# Tuning an antibody Fv against a tail assembly chaperone

A tryptophan sits on a helix of the tail assembly chaperone from Emilbogenvirinae, surrounded by acidic, polar and hydrophobic neighbours. Our starting antibody Fv meets this helix with CDR-H3 and its VL loops, while CDR-H2 covers a nearby target loop. All structures here are computed, and each verdict on binding is a prediction from scoring a modelled interface, not a measurement.

Target: MGTSFESLVSRAQKRNKGKNRKPFVLEIQDDDPITIAYPDAVKSMEYEAATTVREQIRILAGADYPRLMDLFRGEDISVVQILLTEMWDQWNDDSHDVPGGKEV

Starting design: VH: EVQLVESGGGLVQPGRSLRLSCAASGFTFRKHDMHWVRQVPGKGLEWVSGINQFSDFTGYVKSVKGRFTISRDNAKNSLYLQMNSLRAEDTALYYCVKGGNPKGPSPDSFSWGQGTLVTVSS VL: DIQMTQSPSTLSASVGDRVTITCRASQSVRRYLAWYQQKPGKAPKFLIYKASKLERGTPSRFSGSGDGTEFSLTISSLQPDDFATYYCLEYLGLQWTFGQGTKVEIK

Predicted complex (target, then binder):
């Protein structure tokens, strides 16, 4: 009798309860937003193997990578660094830390 | 427990060089931006330099740009500051600081070393 | 570059007083603002990060608020251990900016 894949998924979901893993939304003036999903297991392993910020952005942005690179054109590198900070700040946020609040 | 231990400070003449080191432990070093911050006795803190996790982005306060070089070795959990063309105004206690904005799954927190004293005088 | 302005520069207070220190950024730093305490001859001690989150070990009498450009640190009932200099730090990007400090002195 082995460990089931479905049981692993269930146990992982319990450990991650309360984390803000909603897609990150980058609003763009006069254009559709870019929505970046929290990386799944495969993207997370690729992200951990990345050796440059550009590779990290490419892995996270997926199909939106070309559009995001066009937005960065002409901007200071700090814009890229701030975007990464904002995404991980959201995804590392623990919603049960809300004062007086309850976890969902 | 997070530990940051600076070394390499000392007394040097103006125009000479020093290399500061910071040994890190108790956290996943490669996930954090790292910084050098200095303090002249009796004054506030001044950010000196920062480096991202891959060393592909660095920053320097204007007064040290071109003279100081920040670097890191993620395999050795070490941060460095090469200080060339030292001036009297570089005299300060230099702190190694772990940044609070990890670029991946990790808890946020700052950590500071105890500092290493650099004195630049004739 | 971001400028950080703290006020007041010096604050005289008595044990038990409620004190409030403010920090203003020249442009939005969102919630990436920290408060730290420093006493002569000691390393800085972080109290609050992300504007309002207490660092582990920070007494509950400390609280922070703000988002964007205006931030405050409040000590609800000043204790003898709280006479120190308090600084804000914006850490939104790789380049950091410290406030110039607020010295809290015994009246």
């Amino acid at each position: 009798m082995g460990t089931s894949f479905e049981s692993l998924v269930s146990r992982a979901q319990k450990r991650n309860k309360g984390k803000n893993r909603k897609p990150f939304v980058l609003e763009i003036q006069d254009d559709d937003p870019i929505t970046i999903a929290y990386p799944d297991a495969v993207k997370s392993m690729e992200y951990e193997a990345a050796t440059t910020v550009r590779e990290q952005i490419r892995i996270l942005a997926g199909a939106d990578y070309p559009r995001l690179m066009d937005l960065f054109r002409g901007e200071d590198i700090s814009v890229v660094q701030i975007l990464l900070t904002e995404m991980w700040d959201q995804w590392n946020d623990d919603s049960h830390d809300v004062p007086g609040g309850k976890e969902v | 427990e997070v530990q940051l231990v600076e070394s390499g400070g000392g007394l040097v003449q103006p125009g000479r060089s020093l290399r500061l080191s910071c040994a890190a432990s108790g956290f996943t070093f490669r996930k954090h931006d790292m910084h050098w911050v200095r303090q002249v006795p009796g004054k506030g803190l001044e950010w000196v330099s920062g480096i991202n996790q891959f060393s592909d982005f660095t920053g320097y306060v204007k007064s040290v740009k071109g003279r100081f070089t920040i670097s890191r070795d993620n395999a050795k959990n070490s941060l460095y500051l090469q200080m060339n063309s030292l001036r009297a105004e570089d005299t300060a206690l230099y702190y190694c600081v772990k940044g609070g904005n990890p670029k991946g799954p990790s808890p946020d927190s700052f950590s500071w070393g105890q500092g290493t004293l650099v004195t630049v005088s004739s | 570059d971001i400028q950080m302005t703290q006020s007041p520069s010096t604050l005289s207070a008595s044990v038990g007083d409620r004190v409030t220190i403010t920090c203003r950024a020249s442009q939005s730093v969102r919630r990436y603002l920290a408060w730290y305490q420093q006493k002569p001859g000691k390393a800085p001690k972080f109290l609050i990060y992300k504007a309002s989150k207490l660092e582990r070990g920070t007494p509950s009498r400390f609280s922070g608020s703000g988002d964007g450009t205006e931030f405050s640190l409040t000590i609800s009932s000043l204790q003898p251990d709280d006479f120190a200099t308090y600084y804000c730090l914006e850490y939104l990007g790789l380049q950091w900016t410290f406030g110039q400090g607020t010295k809290v002195e015994i009246k």

Numbering runs sequentially along each chain. Antibody residues carry a VH or VL label, and unlabelled residues belong to the target.

## VH P102L + VH P107R + VL E55G

In CDR-H3, VH P102 grazes W88 and N92, while VH P107 has no stable target contact. Neither does VL E55, in CDR-L2. The mutant scores below the starting design, which remains the current lead.

The leucine only brushes L84, T85 and W88, and the arginine skims E103. Both VH N101 and VH K103 lose hold of T85, a plausible cost that cannot be assigned to any single mutation.

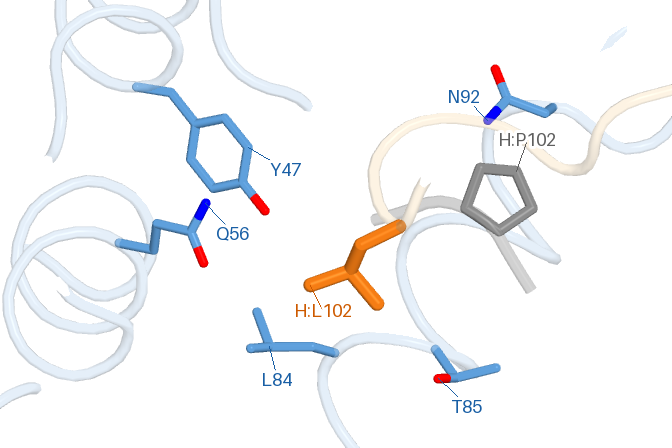
VH P102L, with the old side chain gray, the new one orange, and target Y47, Q56, L84, T85 and N92 blue. Dashes in these pictures mark polar contacts in a single prediction; some don't hold up in repeat predictions, and the text doesn't count them.

## VH K103P

This CDR-H3 lysine hydrogen-bonds to Y47 through its backbone, lies against L84 and T85, and also hydrogen-bonds to T85. With proline, the modelled interface deteriorates sharply.

The Y47 bond and L84 contact survive, but this position loses T85, and VH S106 loses its backbone bond to N92. Proline probably offers too little reach and constrains the loop.

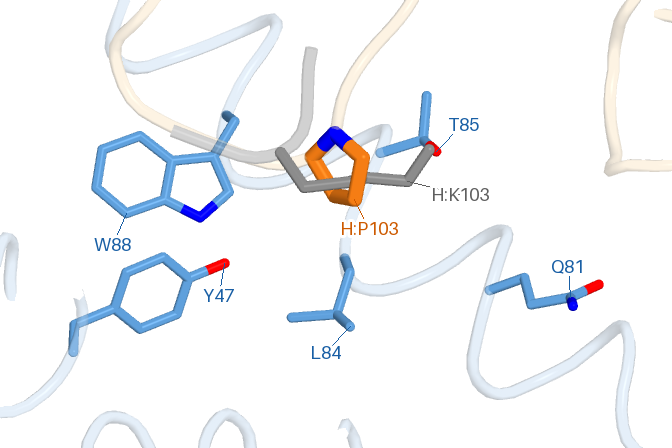
VH K103P with target Y47, Q81, L84, T85 and W88.

## VH P107R + VL V29I + VL G93T

None of the original residues, in CDR-H3, CDR-L1 and CDR-L3 respectively, touches the target consistently. The combination is predicted to be beneficial and becomes the current lead.

VL T93 now rests against I82, although VL Y32 loses its hydrogen bond to E86. Threonine's methyl group can cover hydrophobic surface that glycine cannot. That may explain the gain, but the other mutations could contribute without touching the target.

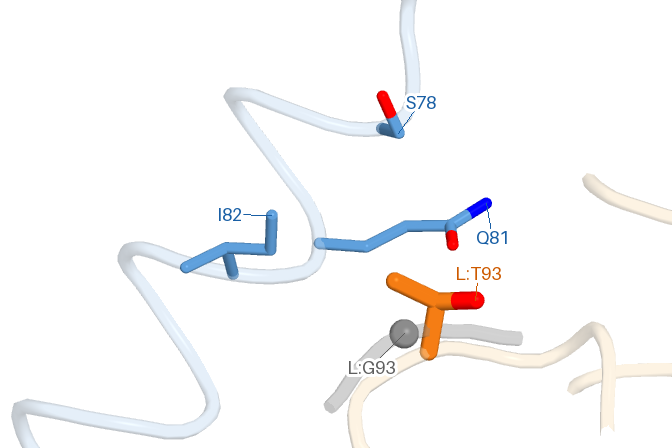
VL G93T with target S78, Q81 and I82.

## VH P102L

Leucine now replaces the proline beside W88 and N92 with no accompanying mutation. The result is inferior to the current lead by the score.

Leucine settles against L84 and T85, but the pose shifts. VH K103 trades its backbone bond to Y47 for other contacts, VH N101 leaves T85, and VH Q53 loses a hydrogen bond to Q56. The proline's rigid ring may matter mainly for shaping the loop.

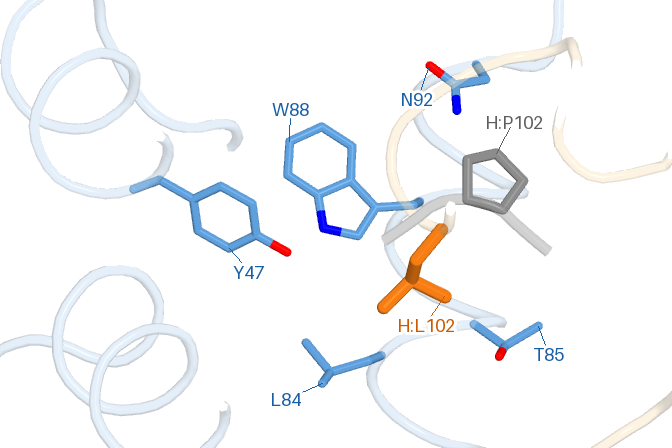
VH P102L with target Y47, L84, T85, W88 and N92.

## VH D56E

This CDR-H2 aspartate hydrogen-bonds to the backbone of V53. With glutamate the modelled interface improves, and the mutant is carried forward as the current lead.

Glutamate keeps that bond and adds close contact with T52 and V53. Its extra methylene seems to provide useful reach at the same charge, even though the salt bridge from VH K31 to E48 disappears.

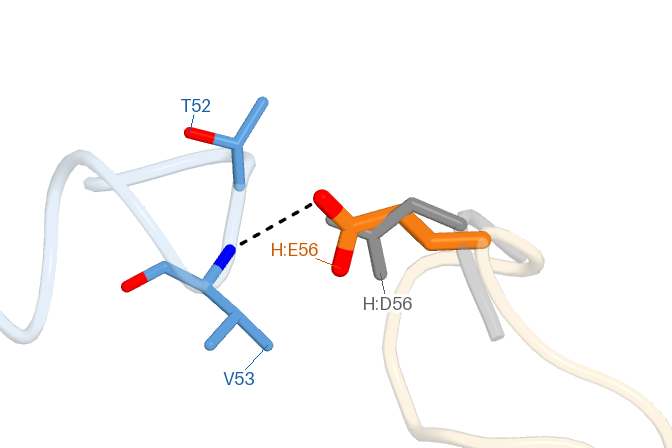
VH D56E with target T52 and V53.

## VH P102L + VH K103P + VL E55G

In the current lead, VH P102 skims W88 and N92, VH K103 engages Y47, L84 and T85, and VL E55 has no lasting contact. Changing them together is predicted to be strongly deleterious.

The new proline meets W88 and makes its backbone bond to N92 instead of Y47, while VH S106 loses its own bond to N92. Moving the proline one place along probably reshapes the loop.

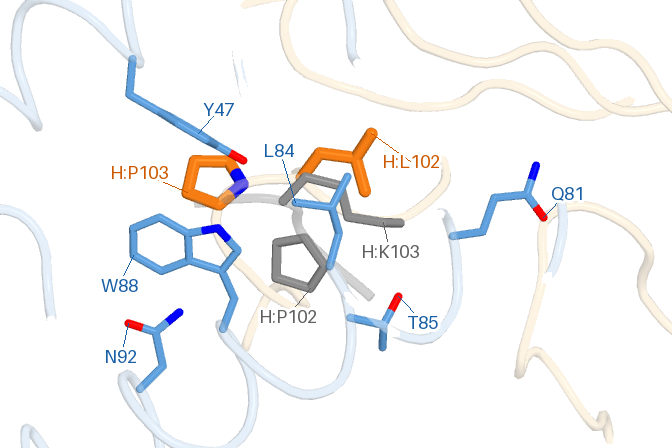
VH K103P and VH P102L with target Y47, Q81, L84, T85, W88 and N92.

## VH P102L, alongside VH E56

The proline that lightly touches W88 and N92 is replaced alone again, now with the CDR-H2 glutamate present. This mutant scores far below the current lead.

Leucine reaches T85, but VH N101 and VH K103 both lose their packing there. The larger side chain appears to gain its contact at its neighbours' expense.

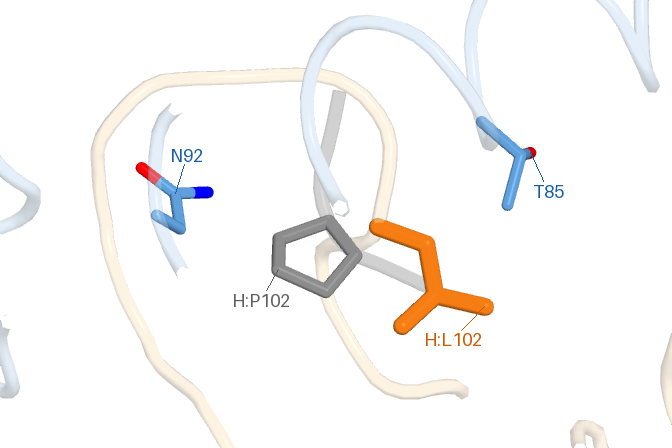
VH P102L with target T85 and N92.

## VH K103P, alongside VH E56

Here the only mutation is at the lysine that bonds to Y47 and leans on L84 and T85. The mutant is expected to be a much weaker binder.

Proline contacts L84, T85 and W88, but the Y47 bond is gone. Every mutant so far with this proline loses a backbone bond somewhere in CDR-H3, suggesting a problem of loop geometry.

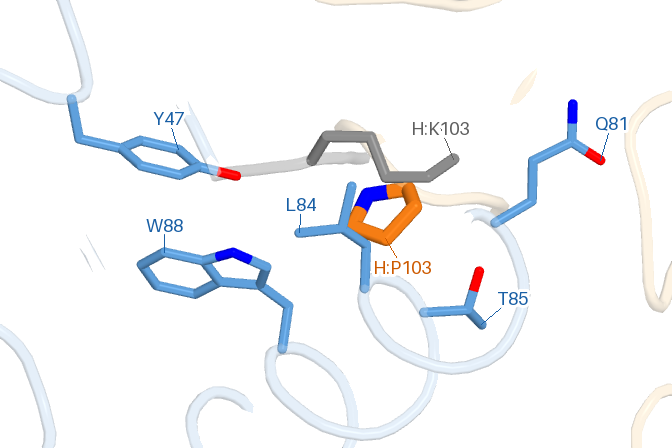
VH K103P with target Y47, Q81, L84, T85 and W88.

## VH S106R

This small CDR-H3 serine hydrogen-bonds to N92 through its backbone. Arginine is markedly inferior by the score.

It finds no stable partner despite the acidic residues on the target, and the bonds to N92 and Y47 are lost. A backbone contact can still depend on the side chain, probably because bulk changes how the loop sits.

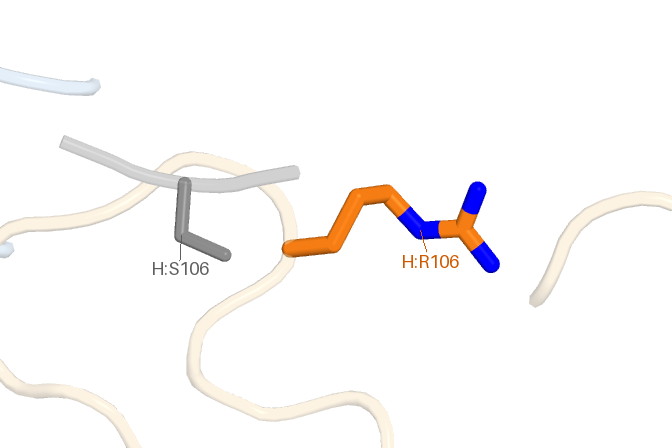
VH S106R, with the old binder overlaid on the new pose and no target residue close enough to draw.

## VL E55G

This CDR-L2 glutamate makes no persistent contact with the target. Replacing it with glycine is predicted to be highly deleterious.

Glycine makes no contact either, yet the pose shifts, separating VH N101 from T85 and breaking the bonds from VH Q53 to Q56 and VH K103 to Y47. Direct contacts cannot explain this, but the glutamate may support the antibody's own structure.

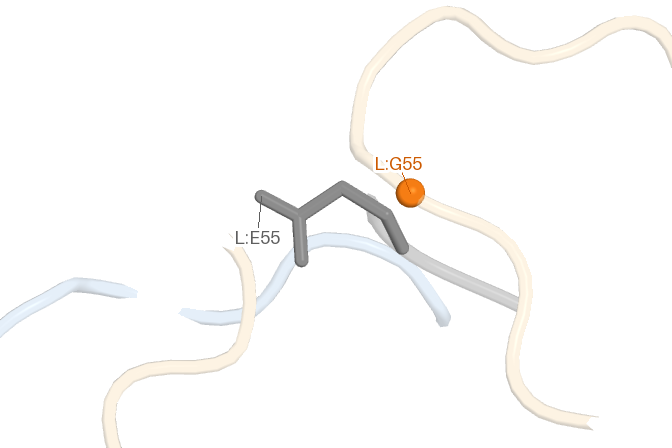
VL E55G, with no target residue close enough to draw.

## VH P102L + VH S106R + VL E55G

This mutant replaces the proline grazing W88 and N92, the serine bonded to N92, and the non-contacting glutamate. The modelled interface deteriorates badly.

In a shifted pose, leucine meets T85 and arginine lies against N92, but the backbone bonds from VH positions 103 and 106 are lost. New packing apparently does not compensate.

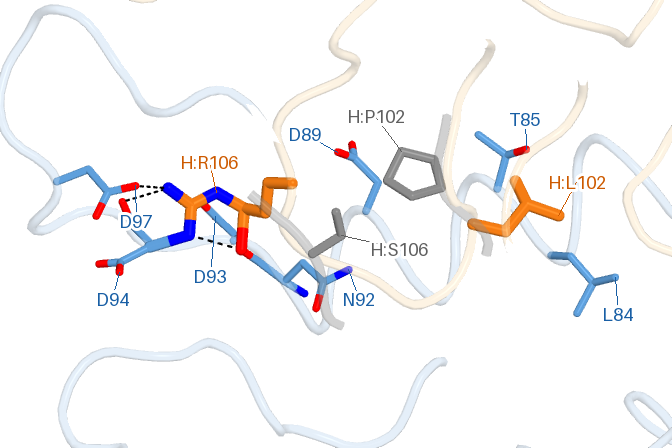
VH S106R and VH P102L, old binder overlaid on the new pose, with target residues including L84, T85, D89 and N92.

## VH S106E

The serine whose backbone bonds to N92 now becomes an acidic residue. The mutant scores below the current lead.

Glutamate holds no steady contact and the pose moves, with VH K103 gaining a salt bridge to E48 but losing its Y47 bond. Since both charges are unfavourable here, serine's small size is the likelier asset.

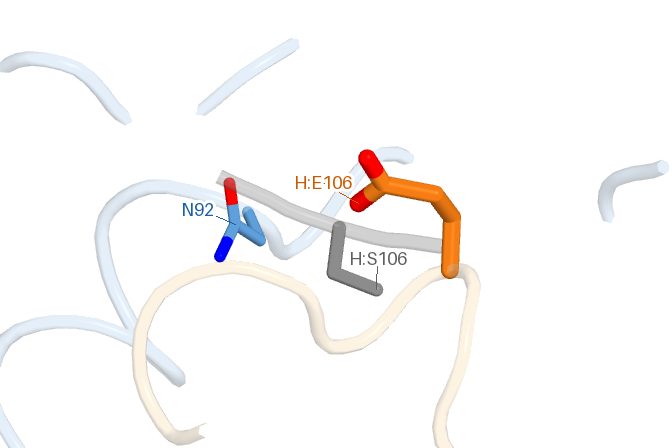
VH S106E with target N92.

## VH F57Y

This CDR-H2 phenylalanine sits against V53 and I77. Adding a hydroxyl is predicted to be neutral, and the current lead stays as it is.

Tyrosine keeps I77 but loses V53, while VH R107 gains a salt bridge to D94. These changes may offset each other, and either aromatic ring seems acceptable.

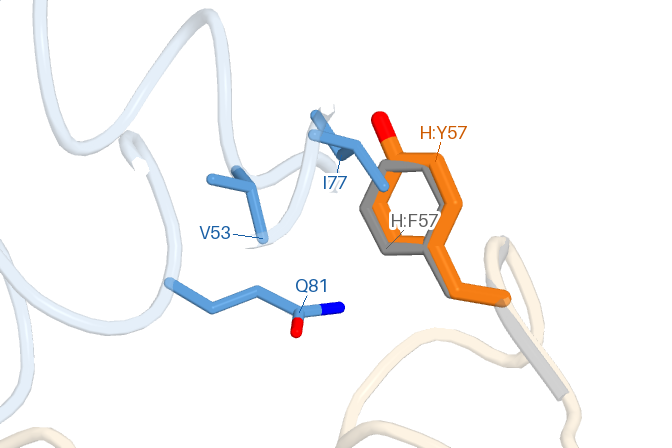
VH F57Y with target V53, I77 and Q81.

## VH P102L + VH K103P + VH S106R

Between them, the original CDR-H3 residues brush W88, cover L84 and T85, and bond to Y47 and N92. The mutant is expected to bind far more weakly.

The pose shifts, and the new proline contacts Y47 and W88 and bonds to N92 through its backbone. Leucine and arginine hardly reach the target. Each mutation is unfavourable alone, and together they show no sign of rescuing one another.

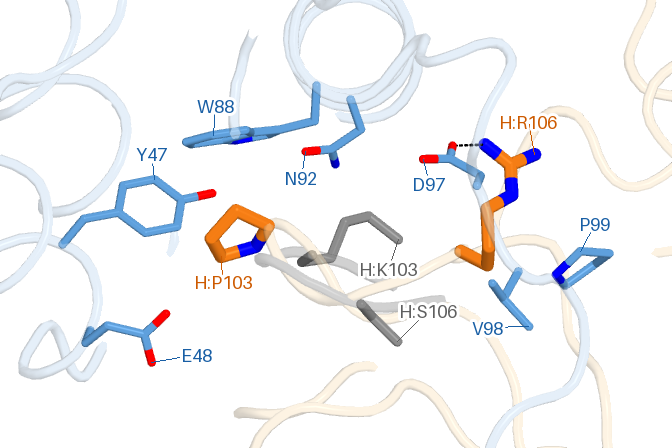
VH K103P and VH S106R, old binder overlaid on the new pose, with target residues including Y47, E48, W88 and N92.

## VH G104P

This CDR-H3 glycine makes a backbone hydrogen bond to N92. With proline in its place, the design scores far below the current lead.

The ring presses against W88 and N92, but the bond vanishes and the pose changes. Proline lacks both glycine's backbone NH and its flexibility, and either difference could be responsible.

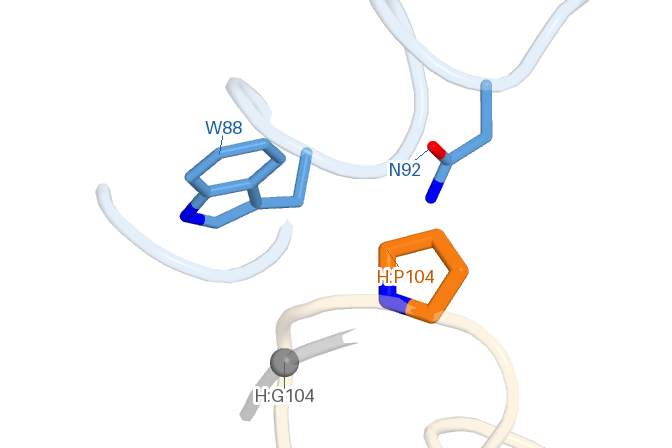
VH G104P, old binder overlaid on the new pose, with target W88 and N92.

## VH F54M + VH F57S + VL R56Y

In CDR-H2, VH F54 covers A50 through V53 and Q56, while VH F57 touches V53 and I77. VL R56, in CDR-L2, has no regular contact. The mutant is greatly inferior by the score.

Its pose is too uncertain for new contacts to be read. Losing both aromatic rings plausibly removes important hydrophobic packing, although none of these mutations is tested alone.

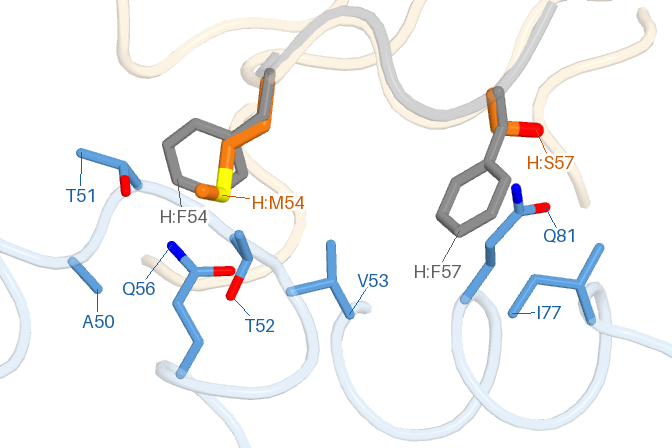
VH F54M and VH F57S, overlaid on the earlier design's pose, with target A50, T51, T52, V53, Q56, I77 and Q81.

## What this target wants

The best design carries VH D56E + VH P107R + VL V29I + VL G93T. It scores above the start, and its interface is predicted with confidence.

Final design: VH: EVQLVESGGGLVQPGRSLRLSCAASGFTFRKHDMHWVRQVPGKGLEWVSGINQFSEFTGYVKSVKGRFTISRDNAKNSLYLQMNSLRAEDTALYYCVKGGNPKGPSRDSFSWGQGTLVTVSS VL: DIQMTQSPSTLSASVGDRVTITCRASQSIRRYLAWYQQKPGKAPKFLIYKASKLERGTPSRFSGSGDGTEFSLTISSLQPDDFATYYCLEYLTLQWTFGQGTKVEIK

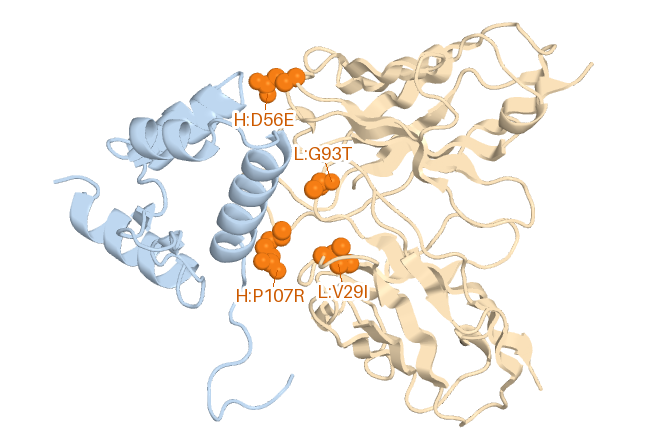
The final complex, with the target pale blue, the binder pale orange, and side chains that differ from the start as orange spheres.

The predictions favour a CDR-H3 that keeps its backbone bonds to Y47 and N92. That means proline at VH 102, lysine at VH 103, glycine at VH 104 and a small serine at VH 106, with VH N101 against T85 and VH P105 against W88.

In CDR-H2, they favour keeping aromatic rings at VH 54 and VH 57, with glutamate at VH 56 reaching T52 and V53. VL L92 and VL T93 supply nonpolar contact with I82. The acidic E86, D89 and D93 pair with VL R30, VL K50 and VL K53 respectively, and VL Y32 also bonds to D89, though no mutant tests these pairings.

The predictions argue against moving or adding prolines at VH 102 to 104, placing long charged side chains at VH 106, or replacing VL E55 with glycine. Extra packing appears to help only when the loop's backbone bonds stay in place.